Student: The target is an HTH arsR-type domain-containing protein from Bacillus, with this sequence: MLRAFDLDIGFYTENIKVLELLGNPTRLSMVCKLITYGSLSVSDLSKKTKIPEDLIVQHLRKLTSGNIVISERMGKRLYCRIKDDKTIEIIKVLRLLS

The starting design is an 82-residue minibinder: MSDKEKIKALKKEINRLLRRLKRAAENDNPEKMFYTVTELFATLAELMKFAIDYPEAETFVFDSLAEIKRIMIKYEKRKAAQ

In silico complex, binder last:
């Protein structure tokens, strides 16, 4: 029989993943810009963060995999925005730091 | 190093970072606040890895997140009053 311990592993893994993803200045900067501006293309995100596009794409894959960001192709451009989750409240106050 | 010793060291580091965040907010240094919060999230992730076997680690993580939020809200209110 699966115990509460097995269900709790999923909860802890998700919380660890979110904290690890936000514990990186490049990813936190990207998230703060998305909170401030809403949906942004990779090019716009690169310009606003002053981070090269290839590095933006690498970190965007991690944020998407962690369900913090959602991506959508619109024509030849890839747009991304914050997926609704519980981390948005603390990030709202952090956007003043960007 | 035992799990309990690792947990104690992580709690000590988190408390140090929380004091640093508080001082940075009081000194109106948002760049230092940003990087301190980044370090806090990374260190909290390490502590959270112990939470399944050590419930006090989970409690400390969520209490620390609440303290981060309190510091940031206080800073925002002070800035808005200026």
């Amino acid at each position: 029989m699966l115990r509460a311990f097995d269900l709790d592993i999923g909860f802890y893994t998700e919380n660890i993943k979110v904290l690890e993803l936000l514990g990186n200045p490049t990813r936190l900067s990207m998230v703060c810009k998305l909170i401030t501006y809403g949906s942004l293309s990779v090019s716009d995100l690169s310009k606003k963060t002053k981070i090269p596009e290839d590095l933006i794409v690498q970190h965007l894959r991690k944020l998407t995999s962690g369900n913090i960001v959602i991506s959508e192709r619109m024509g030849k451009r890839l747009y991304c925005r914050i997926k609704d989750d519980k981390t948005i409240e603390i990030i709202k106050v952090l956007r003043l730091l960007s | 190093m035992s799990d309990k010793e690792k947990i104690k060291a992580l709690k000590k580091e988190i408390n140090r970072l929380l004091r640093r965040l508080k001082r940075a907010a009081e000194n109106d240094n948002p760049e230092k606040m940003f990087y301190t919060v980044t370090e806090l999230f990374a260190t909290l992730a390490e502590l959270m890895k112990f939470a399944i076997d050590y419930p006090e680690a989970e409690t400390f993580v969520f209490d620390s997140l609440a303290e981060i939020k309190r510091i940031m809200i206080k800073y925002e209110k002070r800035k808005a009053a200026q």

How does it sit?

Tutor: Its second helix lays Phe34, Thr38, Phe41, Ala45 and Met48 along the target, while its Lys49 forms a salt bridge with target Glu20. From the third helix, Glu58 reaches target Tyr12, and Met72 and Glu76 meet the target's C-terminal end. These structures, and every verdict on binding, come from computation rather than measurement. Each step mutates the baseline, the best binder so far, and only improvements carry forward.

Student: What does Thr38Tyr/Met72Val do?

Tutor: The modelled interface deteriorates sharply. Tyr38 keeps target Gly23 and Pro25 but loses Asn24, and the shorter Val72 keeps target Leu97 but loses Val93 and Leu94. Either loss could matter.

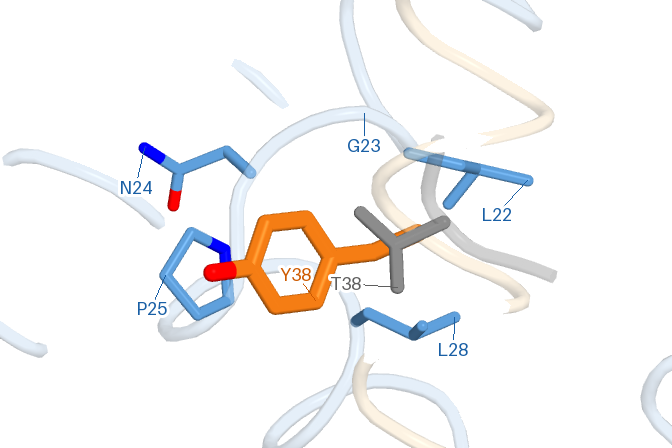
Thr38Tyr near target Gly23, Asn24 and Pro25, with the old side chain gray, the new one orange and target residues blue. The close-ups each come from a single predicted structure, whose polar contacts are dashed; only those that persist from model to model count as bonds in the text.

Student: And Thr38Lys/Leu65Val?

Tutor: Predicted binding is greatly impaired, and the binder cannot be placed reliably. Leu65, in the third helix, only grazes target Leu19 and Ile90. A long, charged lysine may fit threonine's close quarters poorly, but its effect is not isolated.

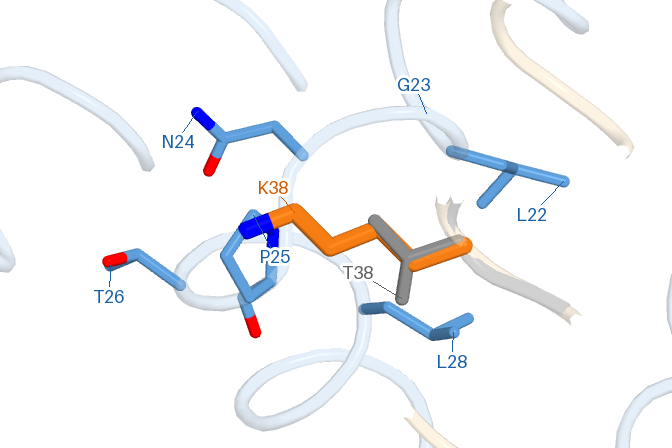
Thr38Lys superimposed on the baseline pose, near target Gly23, Asn24 and Pro25.

Student: What about Tyr35Met/Ile68Val?

Tutor: This is predicted to impair binding. Met35 rests against target Pro25 as tyrosine does, and neither residue at binder position 68 makes a lasting contact. The contacts leave the decline unexplained.

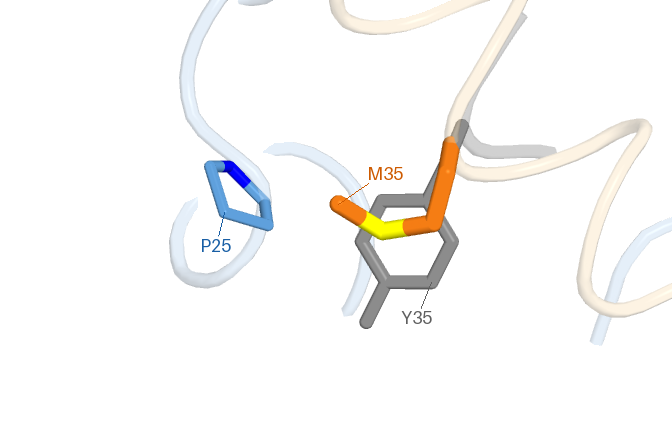
Tyr35Met beside target Pro25.

Student: How does Lys69Glu/Arg78Met fare?

Tutor: Predicted binding is about unchanged, so the starting design remains the baseline. In the third helix, Glu69 gains target Leu96, while position 78 stays out of contact. Binder Val37, Ile68 and Ile73 also gain packing, with no evident net benefit.

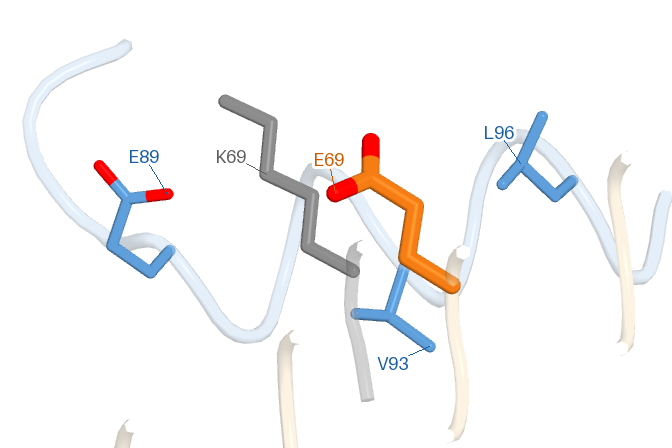
Lys69Glu near target Glu89, Val93 and Leu96.

Student: What happens with Pro30Ala/Phe34Ile?

Tutor: The modelled interface deteriorates badly. Ala30 loses proline's contact with target Leu97. Whereas Phe34 spans target Pro25, Leu28, Ser29 and Leu97, isoleucine just brushes Leu28, suggesting that it cannot replace the broad ring.

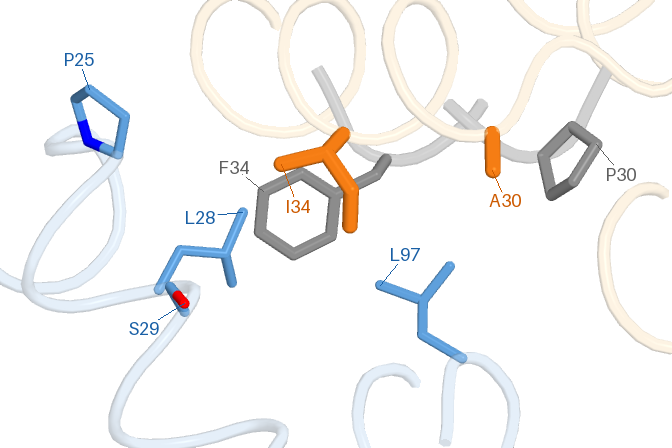
Pro30Ala/Phe34Ile near target Pro25, Leu28, Ser29 and Leu97.

Student: And Thr38Tyr/Ala45Ile?

Tutor: Predicted binding falls steeply, with no dependable placement. Ala45 sits against target Leu19 and Glu20, and Thr38 against target Gly23. Enlarging either small residue may hold the helix away.

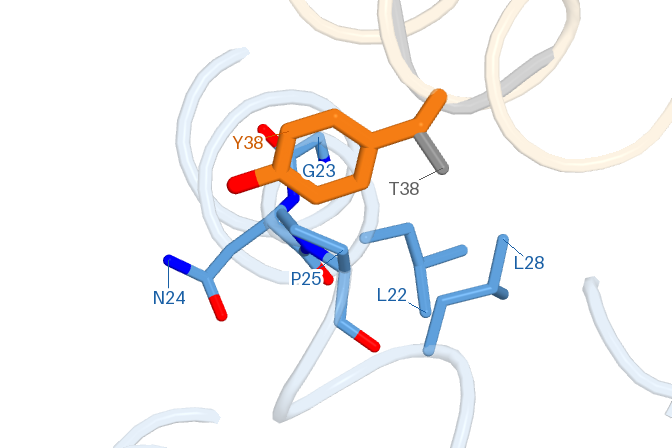
Thr38Tyr overlaid on the baseline pose, near target Gly23 and Pro25.

Student: What follows from Glu58Arg/Glu76Ile?

Tutor: A large deterioration of the modelled interface. Yet Arg58 keeps the hydrogen bond and packing with target Tyr12, and Ile76 still meets target Leu96. The binder becomes more positive, but the contacts themselves offer no explanation.

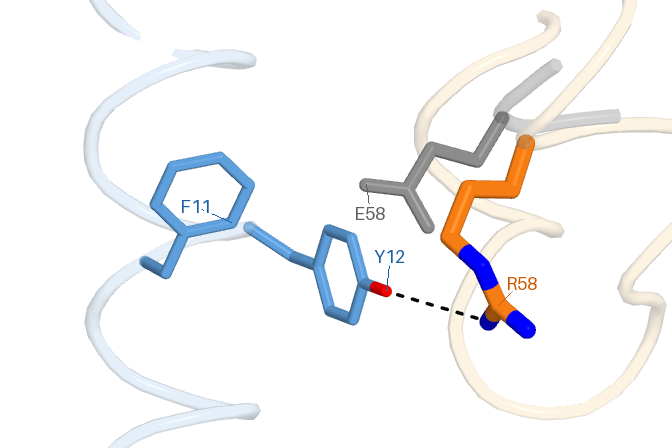
Glu58Arg beside target Phe11 and Tyr12.

Student: How about Phe41Met/Met72Ile?

Tutor: This step is predicted to impair binding severely. Phe41 touches a hydrophobic cluster of target Leu22, Leu28, Ile90 and Leu94, of which methionine retains only Leu22. Ile72 trades target Val93 and Leu94 for Leu96. Thinner hydrophobic packing is a plausible cause.

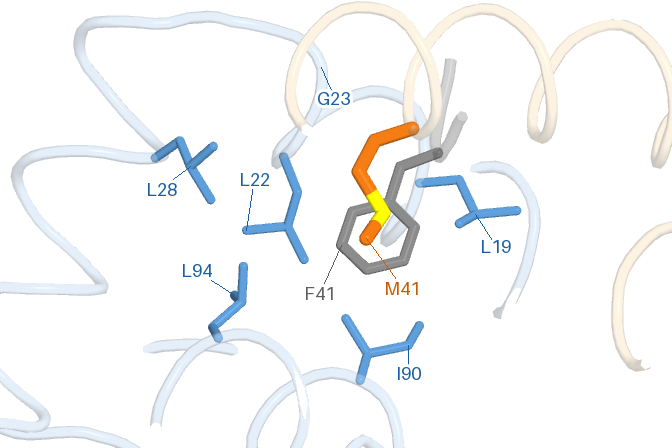
Phe41Met among target Leu22, Leu28, Ile90 and Leu94.

Student: And Phe34Tyr/Ala45Arg?

Tutor: The modelled interface deteriorates greatly, leaving the pose uncertain. Arginine could in principle pair with target Glu20, but may be too bulky for alanine's place. The hydroxyl added at binder position 34 could also contribute.

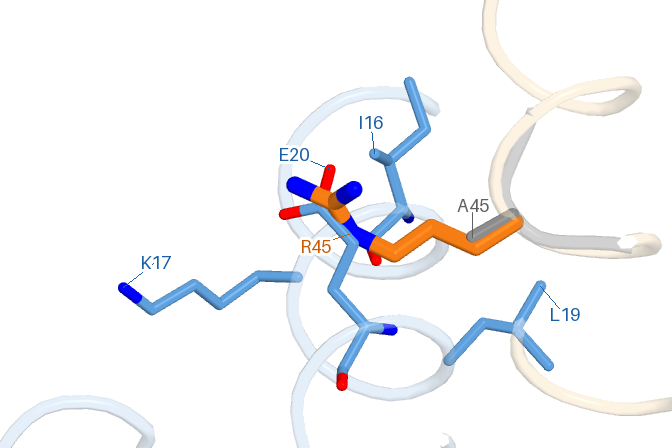
Ala45Arg superimposed on the baseline pose, near target Leu19 and Glu20.

Student: What does Pro30Glu/Phe34Asp do?

Tutor: It strongly impairs predicted binding, and no trustworthy pose emerges. Both original residues lie against target Leu97 in a largely nonpolar patch, where carboxylates would probably be costly to bury.

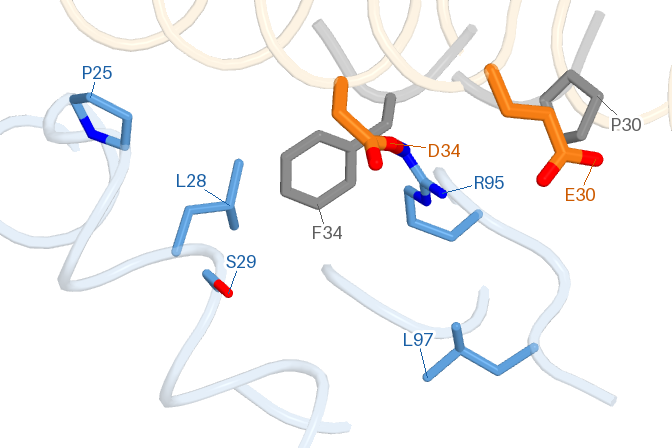
Pro30Glu/Phe34Asp near target Pro25, Leu28 and Leu97.

Student: What about Phe34Tyr/Glu76Ile?

Tutor: Predicted binding is much poorer. Tyr34 hydrogen-bonds to the backbone of target Pro25 and Ser29 but loses packing against Ser29 and Leu97, while Ile76 retains target Leu96. New hydrogen bonds may not repay lost packing, though Ile76 could share the blame.

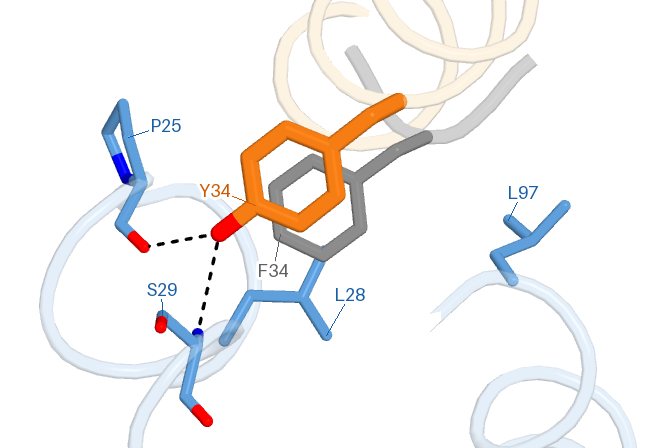
Phe34Tyr beside target Pro25, Leu28, Ser29 and Leu97.

Student: And Phe34Tyr/Met72Phe?

Tutor: Here the modelled interface deteriorates markedly. Tyr34 makes those same hydrogen bonds but packs only against target Leu28. Phe72 exchanges target Val93 and Leu97 for Arg95 and Leu96, and binder Leu44 loses target Leu19. The larger side chains may disturb the fit.

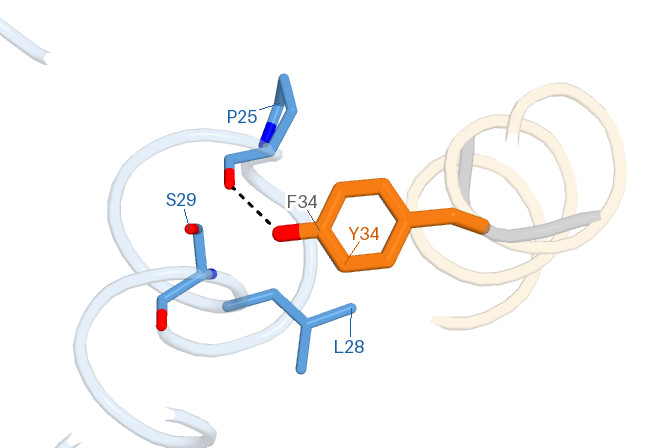
Phe34Tyr near target Pro25, Leu28 and Ser29, with the old binder overlaid on the new pose.

Student: How does Phe41Gln/Lys49Arg fare?

Tutor: Binding is predicted to suffer heavily, and the binder has no reliable position. Glutamine would put a polar amide into the target's hydrophobic cluster. Arginine keeps lysine's charge, but whether the salt bridge to target Glu20 survives is unknown.

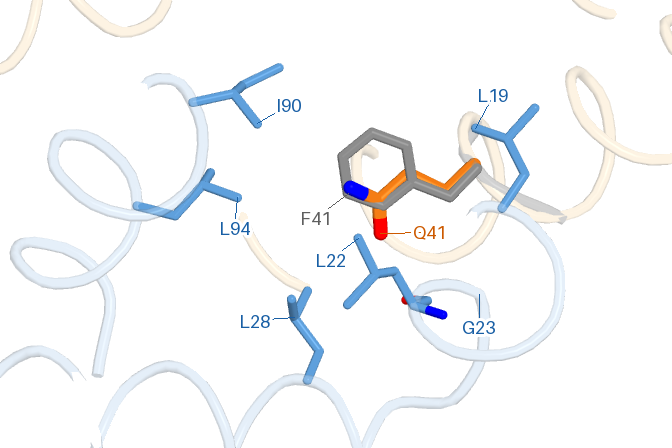
Phe41Gln overlaid on the baseline pose, among target Leu22, Leu28, Ile90 and Leu94.

Student: What happens with Ala42Asn/Leu65Ile?

Tutor: The modelled interface deteriorates. Asn42, like alanine, only skims target Leu19 and Gly23. Ile65 settles against target Ile90, and binder Lys69 gains a salt bridge with target Glu89, so the contacts do not account for the result.

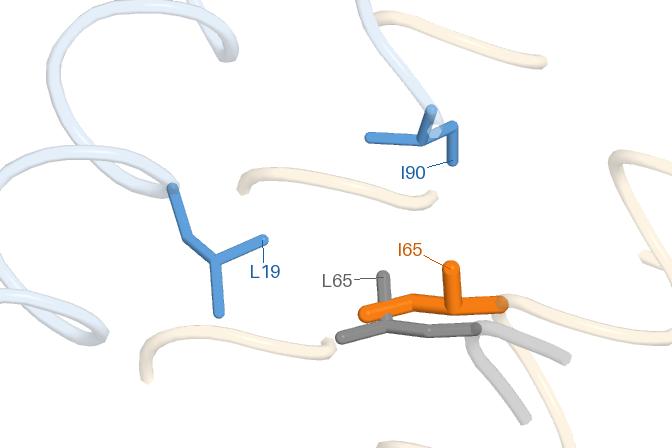
Leu65Ile near target Leu19 and Ile90.

Student: And Phe34Thr/Glu58Phe?

Tutor: Predicted binding drops sharply, without a credible pose. Threonine probably covers too little of the patch around target Pro25, and phenylalanine's side chain cannot make glutamate's hydrogen bond to target Tyr12.

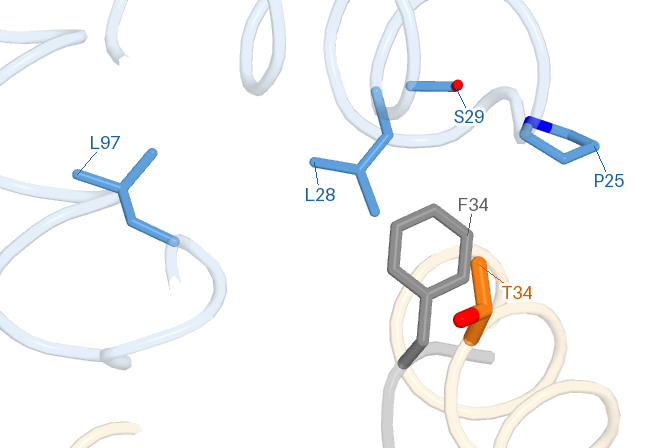
Phe34Thr near target Pro25, Leu28, Ser29 and Leu97.

Student: What about Tyr35Ile/Glu58Val?

Tutor: The modelled interface holds roughly level, and the baseline is still the starting design. Ile35 keeps target Pro25, and Val58 touches target Tyr12 without a hydrogen bond. That bond may be dispensable, or offset by new packing against target Leu94 and Leu96.

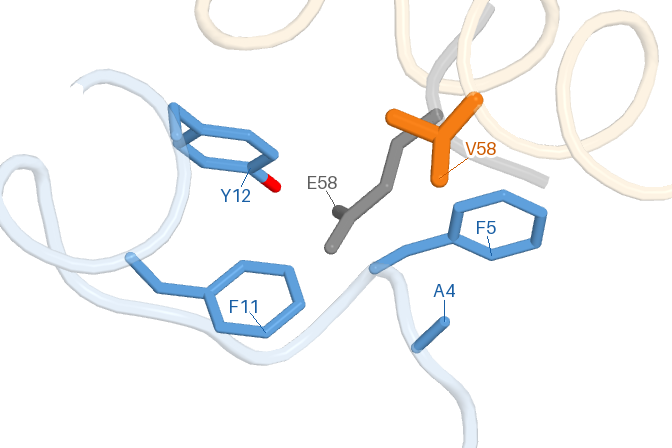
Glu58Val near target Phe11 and Tyr12.

Student: What does Met72Asn/Glu76Gln do?

Tutor: It is predicted to improve binding and becomes the baseline. Both positions exchange packing for hydrogen bonds to the target's backbone, Asn72 with Leu94 and Gln76 with Arg95. Binder Val37 and Phe41 gain target Leu96 and binder Leu65 gains target Leu94, although binder Leu44 loses target Leu19. Where a helix gives way to a loop, as the target's does here, backbone groups often lack partners. Amides can supply them, which may explain the pair's benefit.

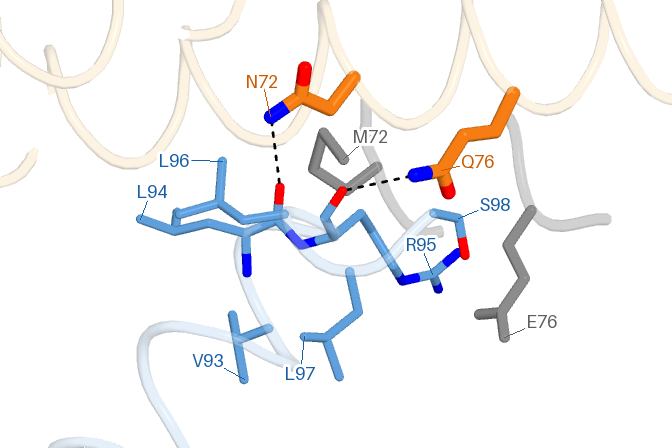
Met72Asn/Glu76Gln beside target Leu94, Arg95 and Leu96.

Student: And Met48Leu/Lys69Arg?

Tutor: The modelled interface improves over that new baseline, so both are kept. Leu48 retains target Tyr12 and Ile16 and adds Asn15. Arg69 preserves lysine's packing against target Val93 and Leu94 and adds a hydrogen bond to the Val93 backbone, despite the positive target Arg95 nearby. Either gain could be responsible.

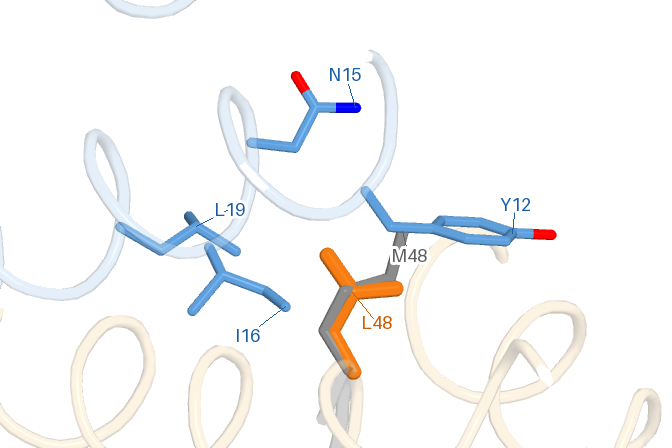
Met48Leu among target Tyr12, Asn15, Ile16 and Leu19.

Student: Which design is best overall?

Tutor: The one carrying Met48Leu/Lys69Arg/Met72Asn/Glu76Gln, whose interface is confidently modelled and predicted to be far better than the start: MSDKEKIKALKKEINRLLRRLKRAAENDNPEKMFYTVTELFATLAELLKFAIDYPEAETFVFDSLAEIRRINIKYQKRKAAQ

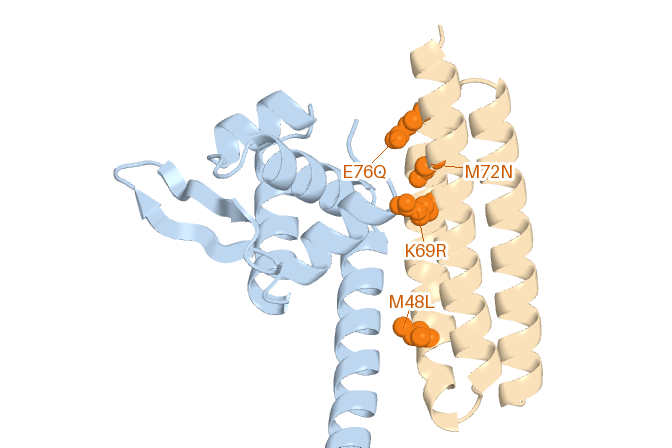
The final complex, with the target pale blue, the binder pale orange and the mutated side chains as orange spheres.

Student: So what does this target want from a binder?

Tutor: The predictions favor a hydrophobic second helix, with Phe34 over target Pro25 and Leu28, Phe41 in the target's leucine cluster, and Leu48 against target Tyr12 and Ile16. Between these, they favor keeping binder Thr38 and Ala45 small, with Lys49 paired to target Glu20. On the third helix, they favor Arg69, Asn72 and Gln76, polar side chains that hydrogen-bond to the target's backbone from Val93 to Arg95.

They disfavor designs that replace either phenylalanine, enlarge binder position 38 or 45, or carry valine, isoleucine or phenylalanine at 72 or isoleucine at 76. Because the mutations all come in pairs, each single-position preference remains an inference.